The target is the anthranilate 1,2-dioxygenase ferredoxin subunit AndAb from Aquincola.

Target sequence: MKEPTMSQWQDVGDTAAFQEDEPRAVTVAGEPVAVVRQGDEFFAVHDICTHEVARLSEGFVEDGCIECPLHQGLFDLRTGQARKAPCVTPVRVYKTRVQGGRLEVQAP

Starting nanobody, numbered sequentially along the chain: QVQLVESGGGLVQPGRSLRLSCAASGYTIILSKMAWYRQAPGKQRELVASIIAGGRARYADSVKGRFTISRDNGKNTVYLQMNSLKPEDTAVYYCNVKSLNYWGQGTQVTVSS

Computed backbone of the complex, before any changes:
Amino acid sequence: MKEPTMSQWQDVGDTAAFQEDEPRAVTVAGEPVAVVRQGDEFFAVHDICTHEVARLSEGFVEDGCIECPLHQGLFDLRTGQARKAPCVTPVRVYKTRVQGGRLEVQAP
Amino acid sequence: QVQLVESGGGLVQPGRSLRLSCAASGYTIILSKMAWYRQAPGKQRELVASIIAGGRARYADSVKGRFTISRDNGKNTVYLQMNSLKPEDTAVYYCNVKSLNYWGQGTQVTVSS
């Protein structure tokens, strides 16, 4: 049986539940995703650091980046690009949208 | 079952120090962002300090330079060293595991002449 080919938007909660610069882990299509609010924008990146097994949602947000809690490596929230050693491999970025006060994240 | 037990509060004079402890059981804190919050009478609970697994810490402006958060993963415990205490620091202090939204019962700190 072939899997459907459509990407789906998944509701991950009320936008009011997301505090400025406080990462929050959600599950999107079975994958762990870290969500960060900055004003009216919401960024979503894969929650697993590409350098070591650590959750980015357990790190700090700094200057538009999210920090790996174990090594101080940084990933750009908008692009997923690694911006500070030891991290070199980008993390996946997910599209977000707000509909009726609800945050949605697009499954890849 | 996850439990967080805060201790070390008390009545102290301004300018003195206290060290709070938060012992966790039923959960290993080594990979978790841990935090201390406080709530004064009639006020909202506010973040005081947080610490990530690698040991970096952040502080509220009102306590920066006076308070230090630390962790001892071998004892599964988080600490808050509070120096140069002021009457404005009077509150119930709570320990929190950020990702799980677990809270302790709190420990009272009273700074008064």
């Amino acid at each position: 049986m072939k899997e459907p080919t459509m990407s789906q938007w998944q509701d991950v909660g009320d936008t009011a539940a997301f505090q400025e610069d406080e990462p929050r882990a959600v599950t999107v299509a079975g994958e762990p995703v870290a969500v960060v609010r900055q004003g009216d924008e919401f960024f979503a990146v894969h929650d697993i650091c590409t350098h070591e097994v650590a959750r980015l949602s357990e790190g700090f947000v700094e200057d538009g980046c999210i920090e790996c809690p174990l090594h101080q490596g940084l990933f750009d929230l908008r692009t997923g690009q690694a911006r500070k050693a030891p991290c070199v491999t980008p993390v996946r970025v997910y599209k977000t949208r707000v509909q009726g006060g609800r945050l949605e994240v697009q499954a890849p | 079952q996850v439990q967080l037990v805060e201790s070390g509060g008390g009545l102290v004079q301004p300018g003195r120090s206290l060290r709070l402890s938060c012992a966790a059981s039923g959960y290993t804190i080594i990979l978790s962002k841990m935090a201390w919050y406080r709530q004064a009478p009639g006020k909202q609970r506010e973040l005081v300090a947080s610490i990530i697994a690698g040991g970096r810490a952040r502080y509220a402006d009102s306590v920066k330079g006076r308070f230090t958060i630390s962790r001892d993963n071998g004892k599964n415990t988080v600490y808050l060293q509070m120096n140069s205490l002021k009457p404005e620091d009077t509150a119930v202090y709570y320990c929190n595991v950020k990702s799980l939204n677990y809270w302790g019962q709190g420990t009272q700190v009273t700074v008064s002449s």

All structures and outcomes here are computed rather than measured, with each effect judged by comparing predicted interfaces.

The first candidate carries the CDR2 mutations A53I, R56I and R58H, and the modelled interface deteriorates sharply. In the starting design, which remains the incumbent, binder R56 forms salt bridges with target E62 and E67, while binder R58 lies against target F60 and hydrogen-bonds to the backbone of V61. The candidate has no reliable pose, plausibly because it withdraws positive charge from an acidic surface.

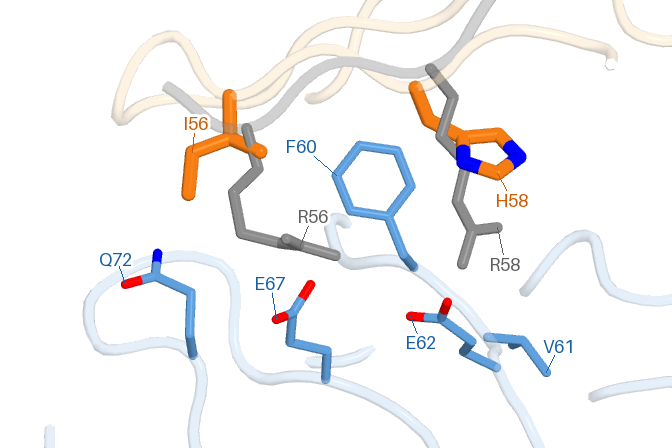
R56I and R58H beside target F60, V61, E62, E67 and Q72, with old side chains gray, new ones orange and target residues blue. Each close-up shows one of several predicted models, with close polar atoms joined by dashes; only those that persist from model to model count as bonds in the text.

K33G with R58Y also brings a large deterioration. Binder K33, in CDR1, pairs with target E22, rests on E58, G59 and F60, and shares backbone-mediated hydrogen bonds with E58 and G59. Glycine offers neither its charge nor its long aliphatic stem, and the binder can no longer be placed confidently.

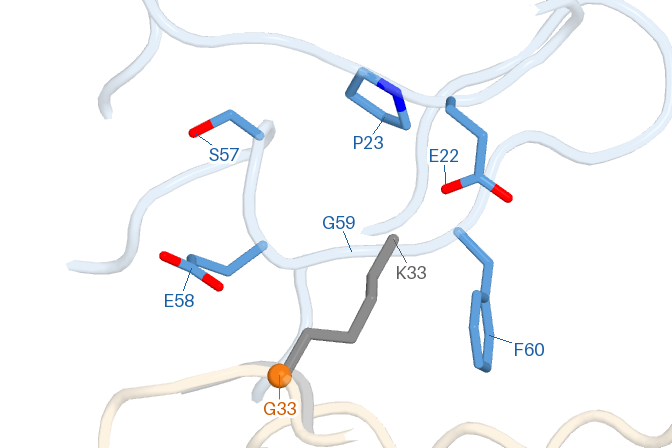
K33G, overlaid on the incumbent's pose, near target E22, E58, G59 and F60.

With L31S, I52T and A53F, the modelled interface deteriorates severely. Binder I52 covers target G59, F60 and P69, whereas binder L31 and A53 only graze the surface. A smaller, polar threonine may cover that nonpolar patch poorly, though no dependable pose is available to check this.

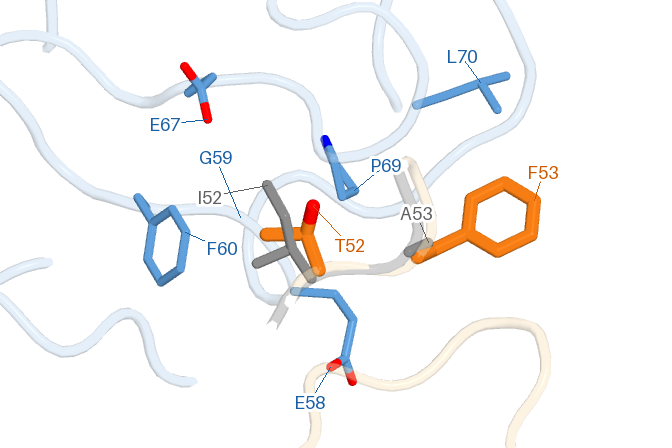
I52T and A53F with target G59, F60, P69 and L70.

The next candidate combines L31R, A53I and R56L, and the deterioration is again large, leaving the pose unresolved. Leucine cannot reproduce the salt bridges of binder R56, and the arginine added at the edge of CDR1 does not rescue the combination.

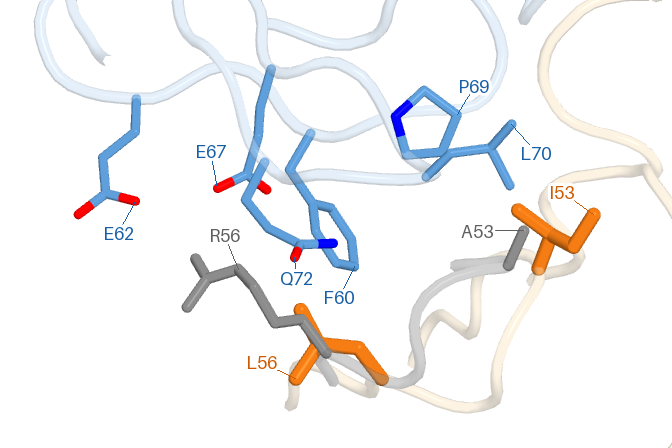
R56L and A53I near target E62, E67, P69 and L70.

S50Y and S99H together cause a steep deterioration. Binder S50 sits just within reach of target F60, and S99, in CDR3, hydrogen-bonds to target E58. Both replacements are bulky rings, so crowding could explain the lack of a credible pose.

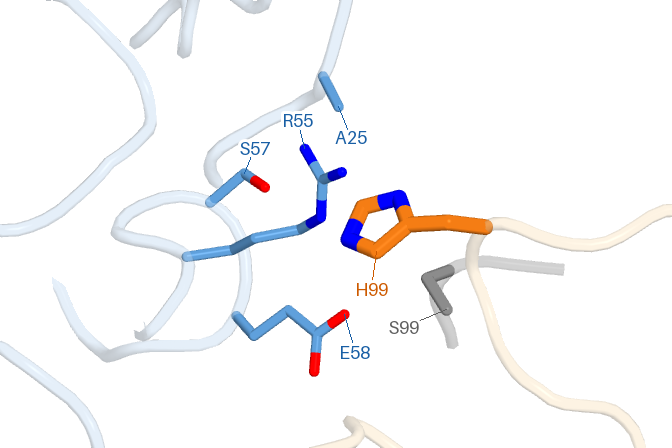
S99H near target A25, R55, S57 and E58.

The modelled interface deteriorates markedly under S50G and R58T. Both mutations shorten binder side chains facing target F60, and threonine probably cannot reach the V61 backbone as arginine does. No convincing pose emerges.

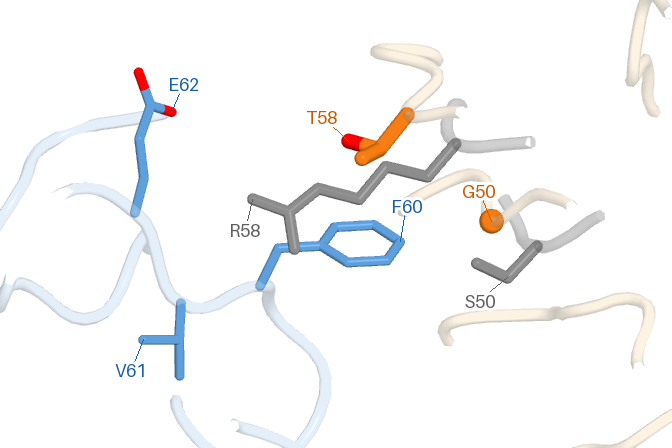
R58T and S50G beside target F60, V61 and E62.

L31F, R56V and R58G likewise produce a major deterioration. As in the first candidate, the binder gives up the CDR2 arginines that engage the target from F60 to Q72, and its placement becomes uncertain.

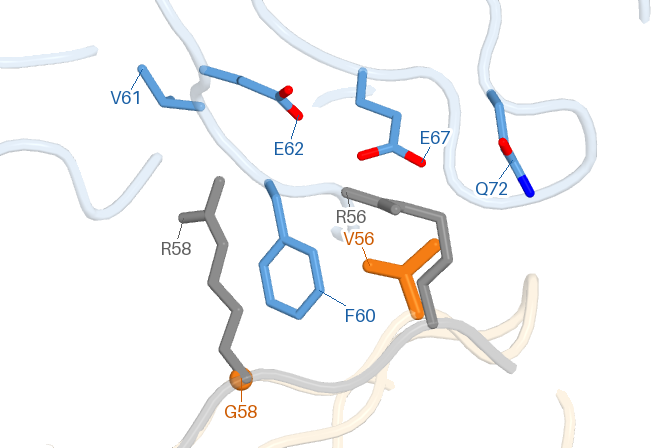
R56V and R58G, superposed on the incumbent's pose, near target F60, E62, E67 and Q72.

For I52F with R58M, the modelled interface deteriorates greatly. Both new side chains are hydrophobic, yet no trustworthy pose forms against target F60. Shape and hydrogen bonding may matter here, since phenylalanine is larger than isoleucine and methionine lacks arginine's donors.

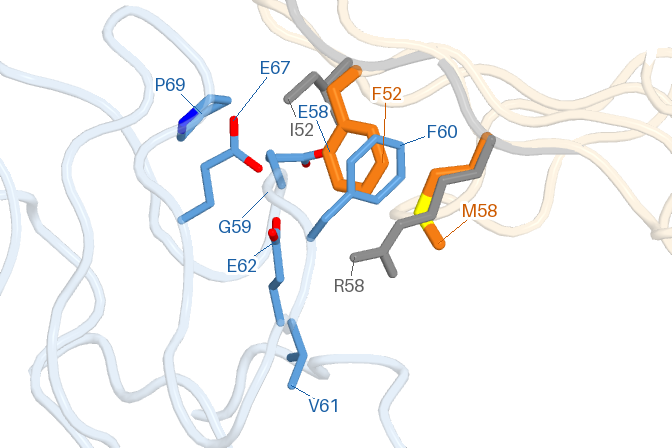
I52F and R58M, overlaid on the incumbent's pose, beside target G59, F60, V61 and P69.

S32D and S50D leave the modelled interface essentially unchanged, and the incumbent stays. Binder D32 gains a salt bridge with target R55 but lies near the like-charged E58. Binder D50 presses against target F60 but approaches E22, and binder R56 loses its contact with target Q72. Gains and penalties appear to cancel.

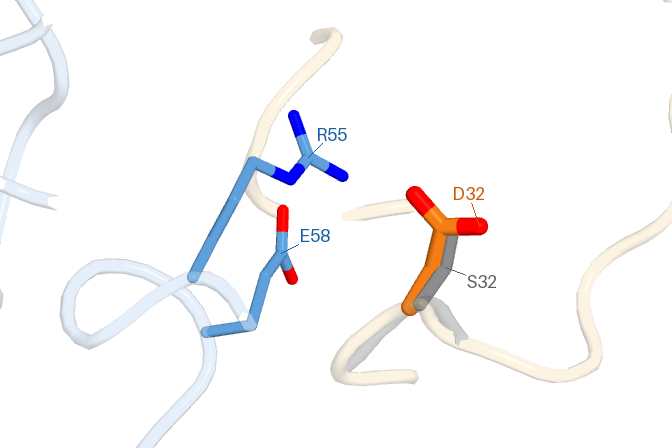
S32D between target R55 and E58.

A candidate bearing L31H, G54F and R58L deteriorates heavily, with no reliable pose. Binder G54 makes a backbone hydrogen bond with target P69, a close approach that a phenyl ring might obstruct. Leucine at binder position 58 also lacks the donors that reach target V61.

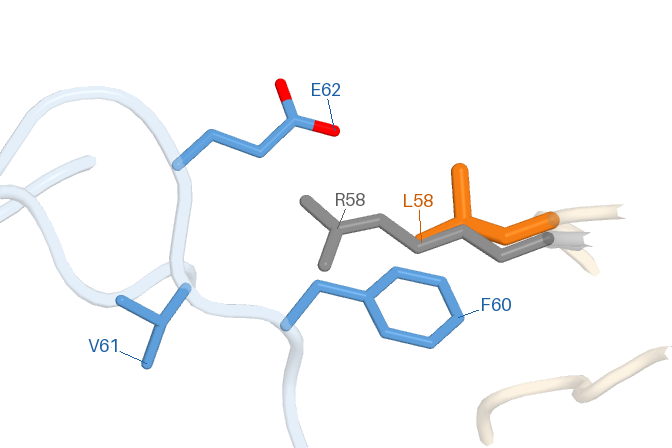
R58L beside target F60, V61 and E62.

Pairing S32Q with R58D makes the modelled interface deteriorate drastically. Binder S32 has only slight contact to lose, but R58D reverses a charge near target E62. Repulsion is a reasonable, unconfirmed explanation for the undefined pose.

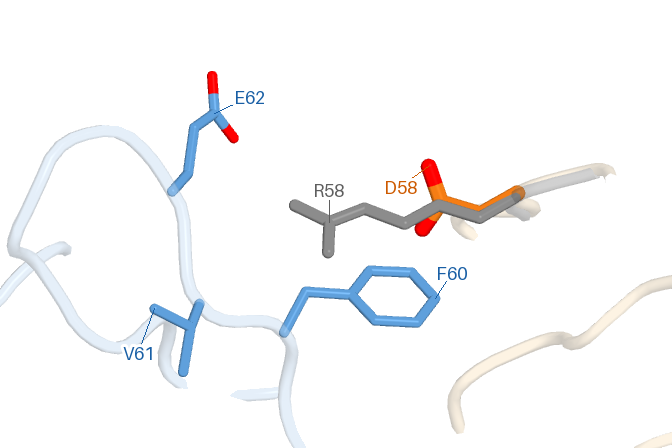
R58D, placed on the incumbent's pose, near target F60, V61 and E62.

S32H, K33Y and I52D give a large deterioration. The binder loses the lysine that pairs with target E22 and places a carboxylate where isoleucine covered F60 and P69. Either change could account for the absence of a confident placement.

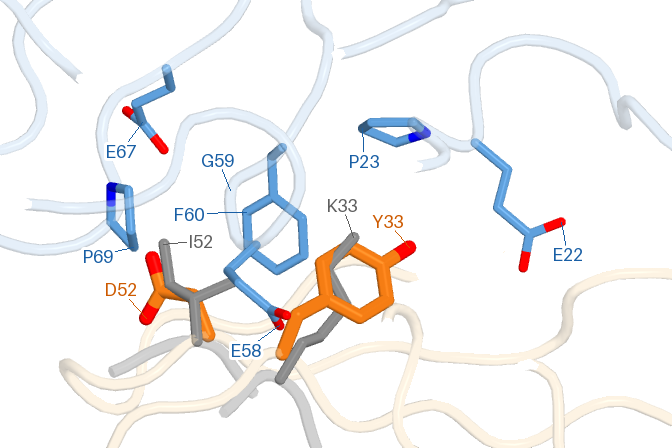
K33Y and I52D among target E22, E58, F60 and P69.

With L31F and R58Y, the modelled interface again deteriorates strongly, and no pose is dependable. Tyrosine could in principle stack on target F60, but neither candidate containing it at binder position 58 supports that idea.

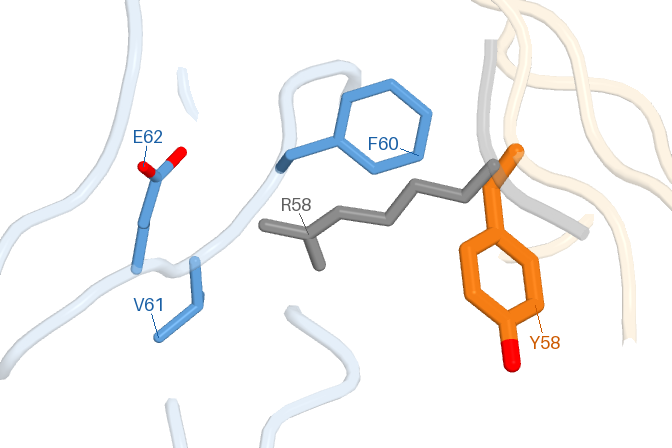
R58Y next to target F60, V61 and E62.

I30S and S32Y, both in CDR1, improve the modelled interface, and this candidate becomes the incumbent. Binder position 30 has no steady target contact before or after, while Y32 lies against target E58, which serine only brushed. Binder S50 now settles on target F60, K98 trades its salt bridge with target E22 for a hydrogen bond to Q19, and K33 loses its bond to the target G59 backbone. The added packing may help, but the mutations' effects cannot be separated.

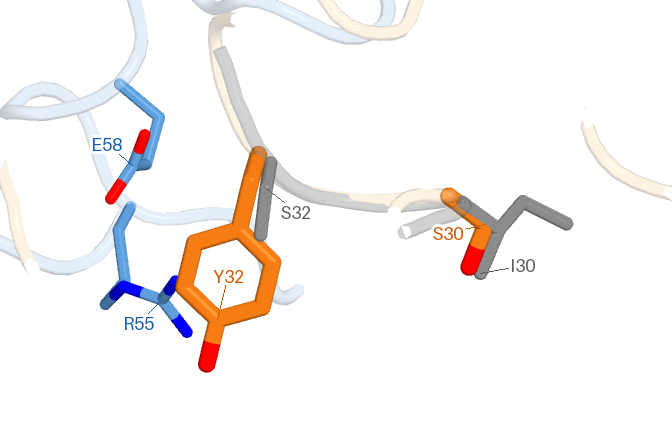
S32Y and I30S with target R55 and E58.

Adding L31Y and R56Q to this incumbent brings a large deterioration. Binder Y31 gains packing on target L70, and K33 recovers its bond to target G59. Binder Q56, however, rests on target F60 and gives up arginine's salt bridge with E67 and its contact with Q72. The lost charge pair probably outweighs the gains.

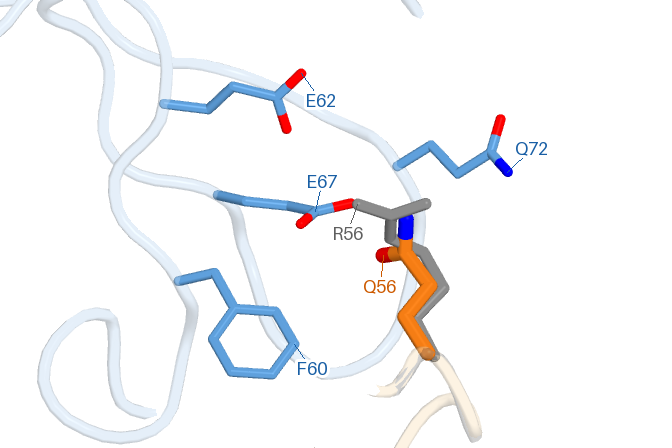
R56Q near target F60, E62, E67 and Q72.

Under Y32S, K98P and S99A the modelled interface improves, making this the new incumbent. The pose shifts, and binder P98 packs against target E22 where lysine had bonded to Q19. Binder A99 exchanges serine's hydrogen bond to target E58 for a backbone-to-backbone bond with A25 and contact with S57. Framework Y37 now meets target Q19 and hydrogen-bonds to E22, and binder K33 regains its bond to target G59.

In return, binder S50, I52 and G54 lose their respective contacts with target F60, G59 and P69. Compact CDR3 residues may let the loop approach the target's A25 strand more closely. Position 32 reverts to serine and again only skims target E58, so tyrosine is dispensable in this pose.

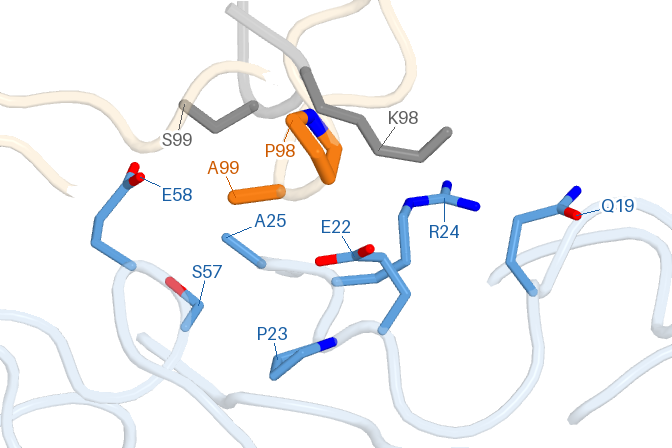
S99A and K98P among target Q19, E22, A25, S57 and E58.

L31F, K33H and A99V cause the modelled interface to deteriorate substantially. Binder H33 keeps lysine's packing and backbone bonds, but its link to target E22 is now a hydrogen bond instead of a salt bridge, and binder Y37 loses its own bond to E22. Binder V99 retains the A25 bond and adds contact with target E58, I52 regains target G59, and F31 stays marginal. Poorer engagement of E22 is the likeliest cause.

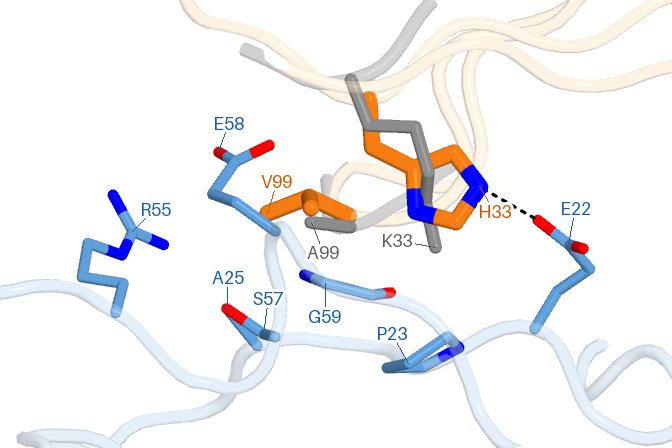
K33H and A99V near target E22, A25, S57 and E58.

R56I with P98Q yields a pronounced deterioration. Binder I56 still touches target F60 and Q72, and Q98 still touches E22, but the salt bridge to E67 disappears. Binder K33 also loses its salt bridge with target E22, and Y37 its contact with target Q19. Packing alone seems insufficient at these acidic sites.

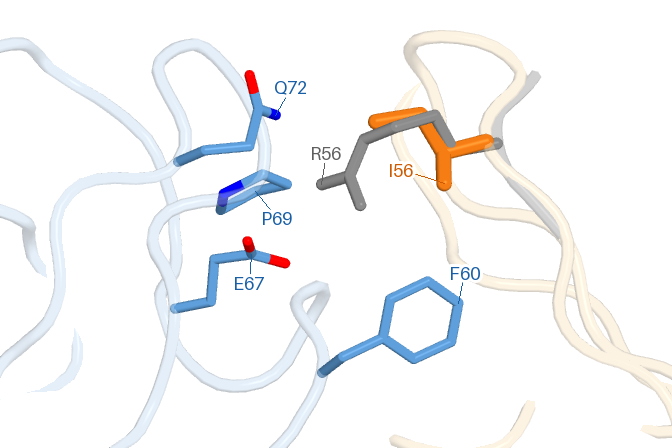
R56I beside target F60, E67, P69 and Q72.

With S32L, I52Y and N101Y, the modelled interface deteriorates sharply and no credible pose remains. In the incumbent, binder I52 fits against target F60 and P69, and N101 against target R24. All the replacements add bulk, which the interface may be unable to accommodate.

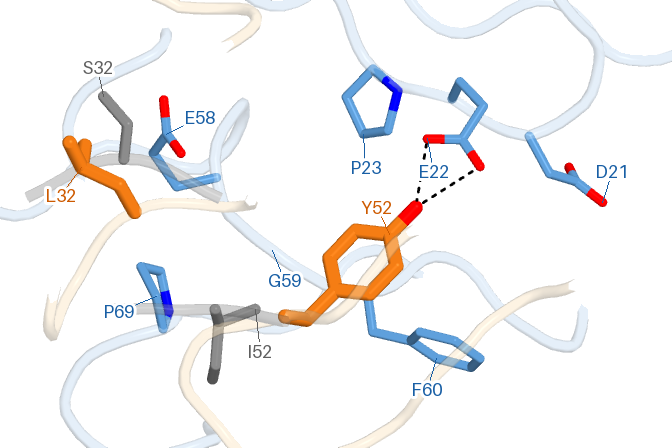
I52Y and S32L near target E58, G59, F60 and P69.

The best design overall carries I30S, K98P and S99A. Its modelled interface is confident and greatly improved over the start.

Final sequence: QVQLVESGGGLVQPGRSLRLSCAASGYTISLSKMAWYRQAPGKQRELVASIIAGGRARYADSVKGRFTISRDNGKNTVYLQMNSLKPEDTAVYYCNVPALNYWGQGTQVTVSS

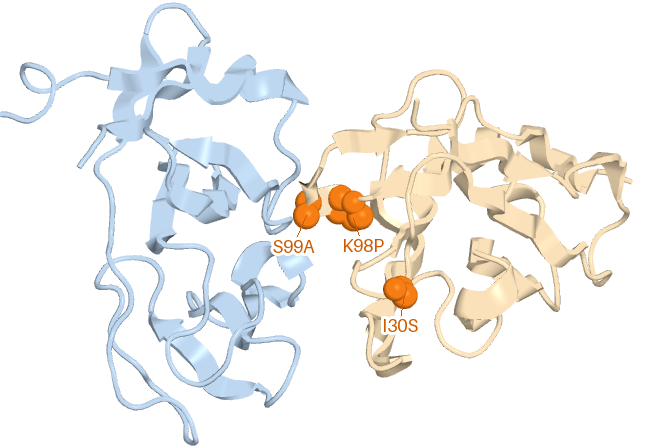
The final complex, with the target pale blue, the binder pale orange and side chains that differ from the start as orange spheres.

The predictions favor a binder that covers target F60 and supplies long, positively charged side chains to the surrounding glutamates. Binder K33 pairs with E22, R56 with E67 and R58 with E62, and each also lies against F60. A medium-sized aliphatic residue, I52, suits target F60 and P69. In CDR3, the predictions favor compact residues, with P98 against target E22 and A99 bonding through its backbone to target A25. Binder N101 on target R24 and framework Y37 at target Q19 and E22 complete the interface.

The changes to avoid are loss of positive charge at binder positions 33, 56 and 58, and polar or aromatic replacements for I52. Extra bulk at position 99 also looks unfavorable, while position 32 is more tolerant. Because every candidate combines mutations, these preferences are inferred from recurring patterns rather than from isolated effects.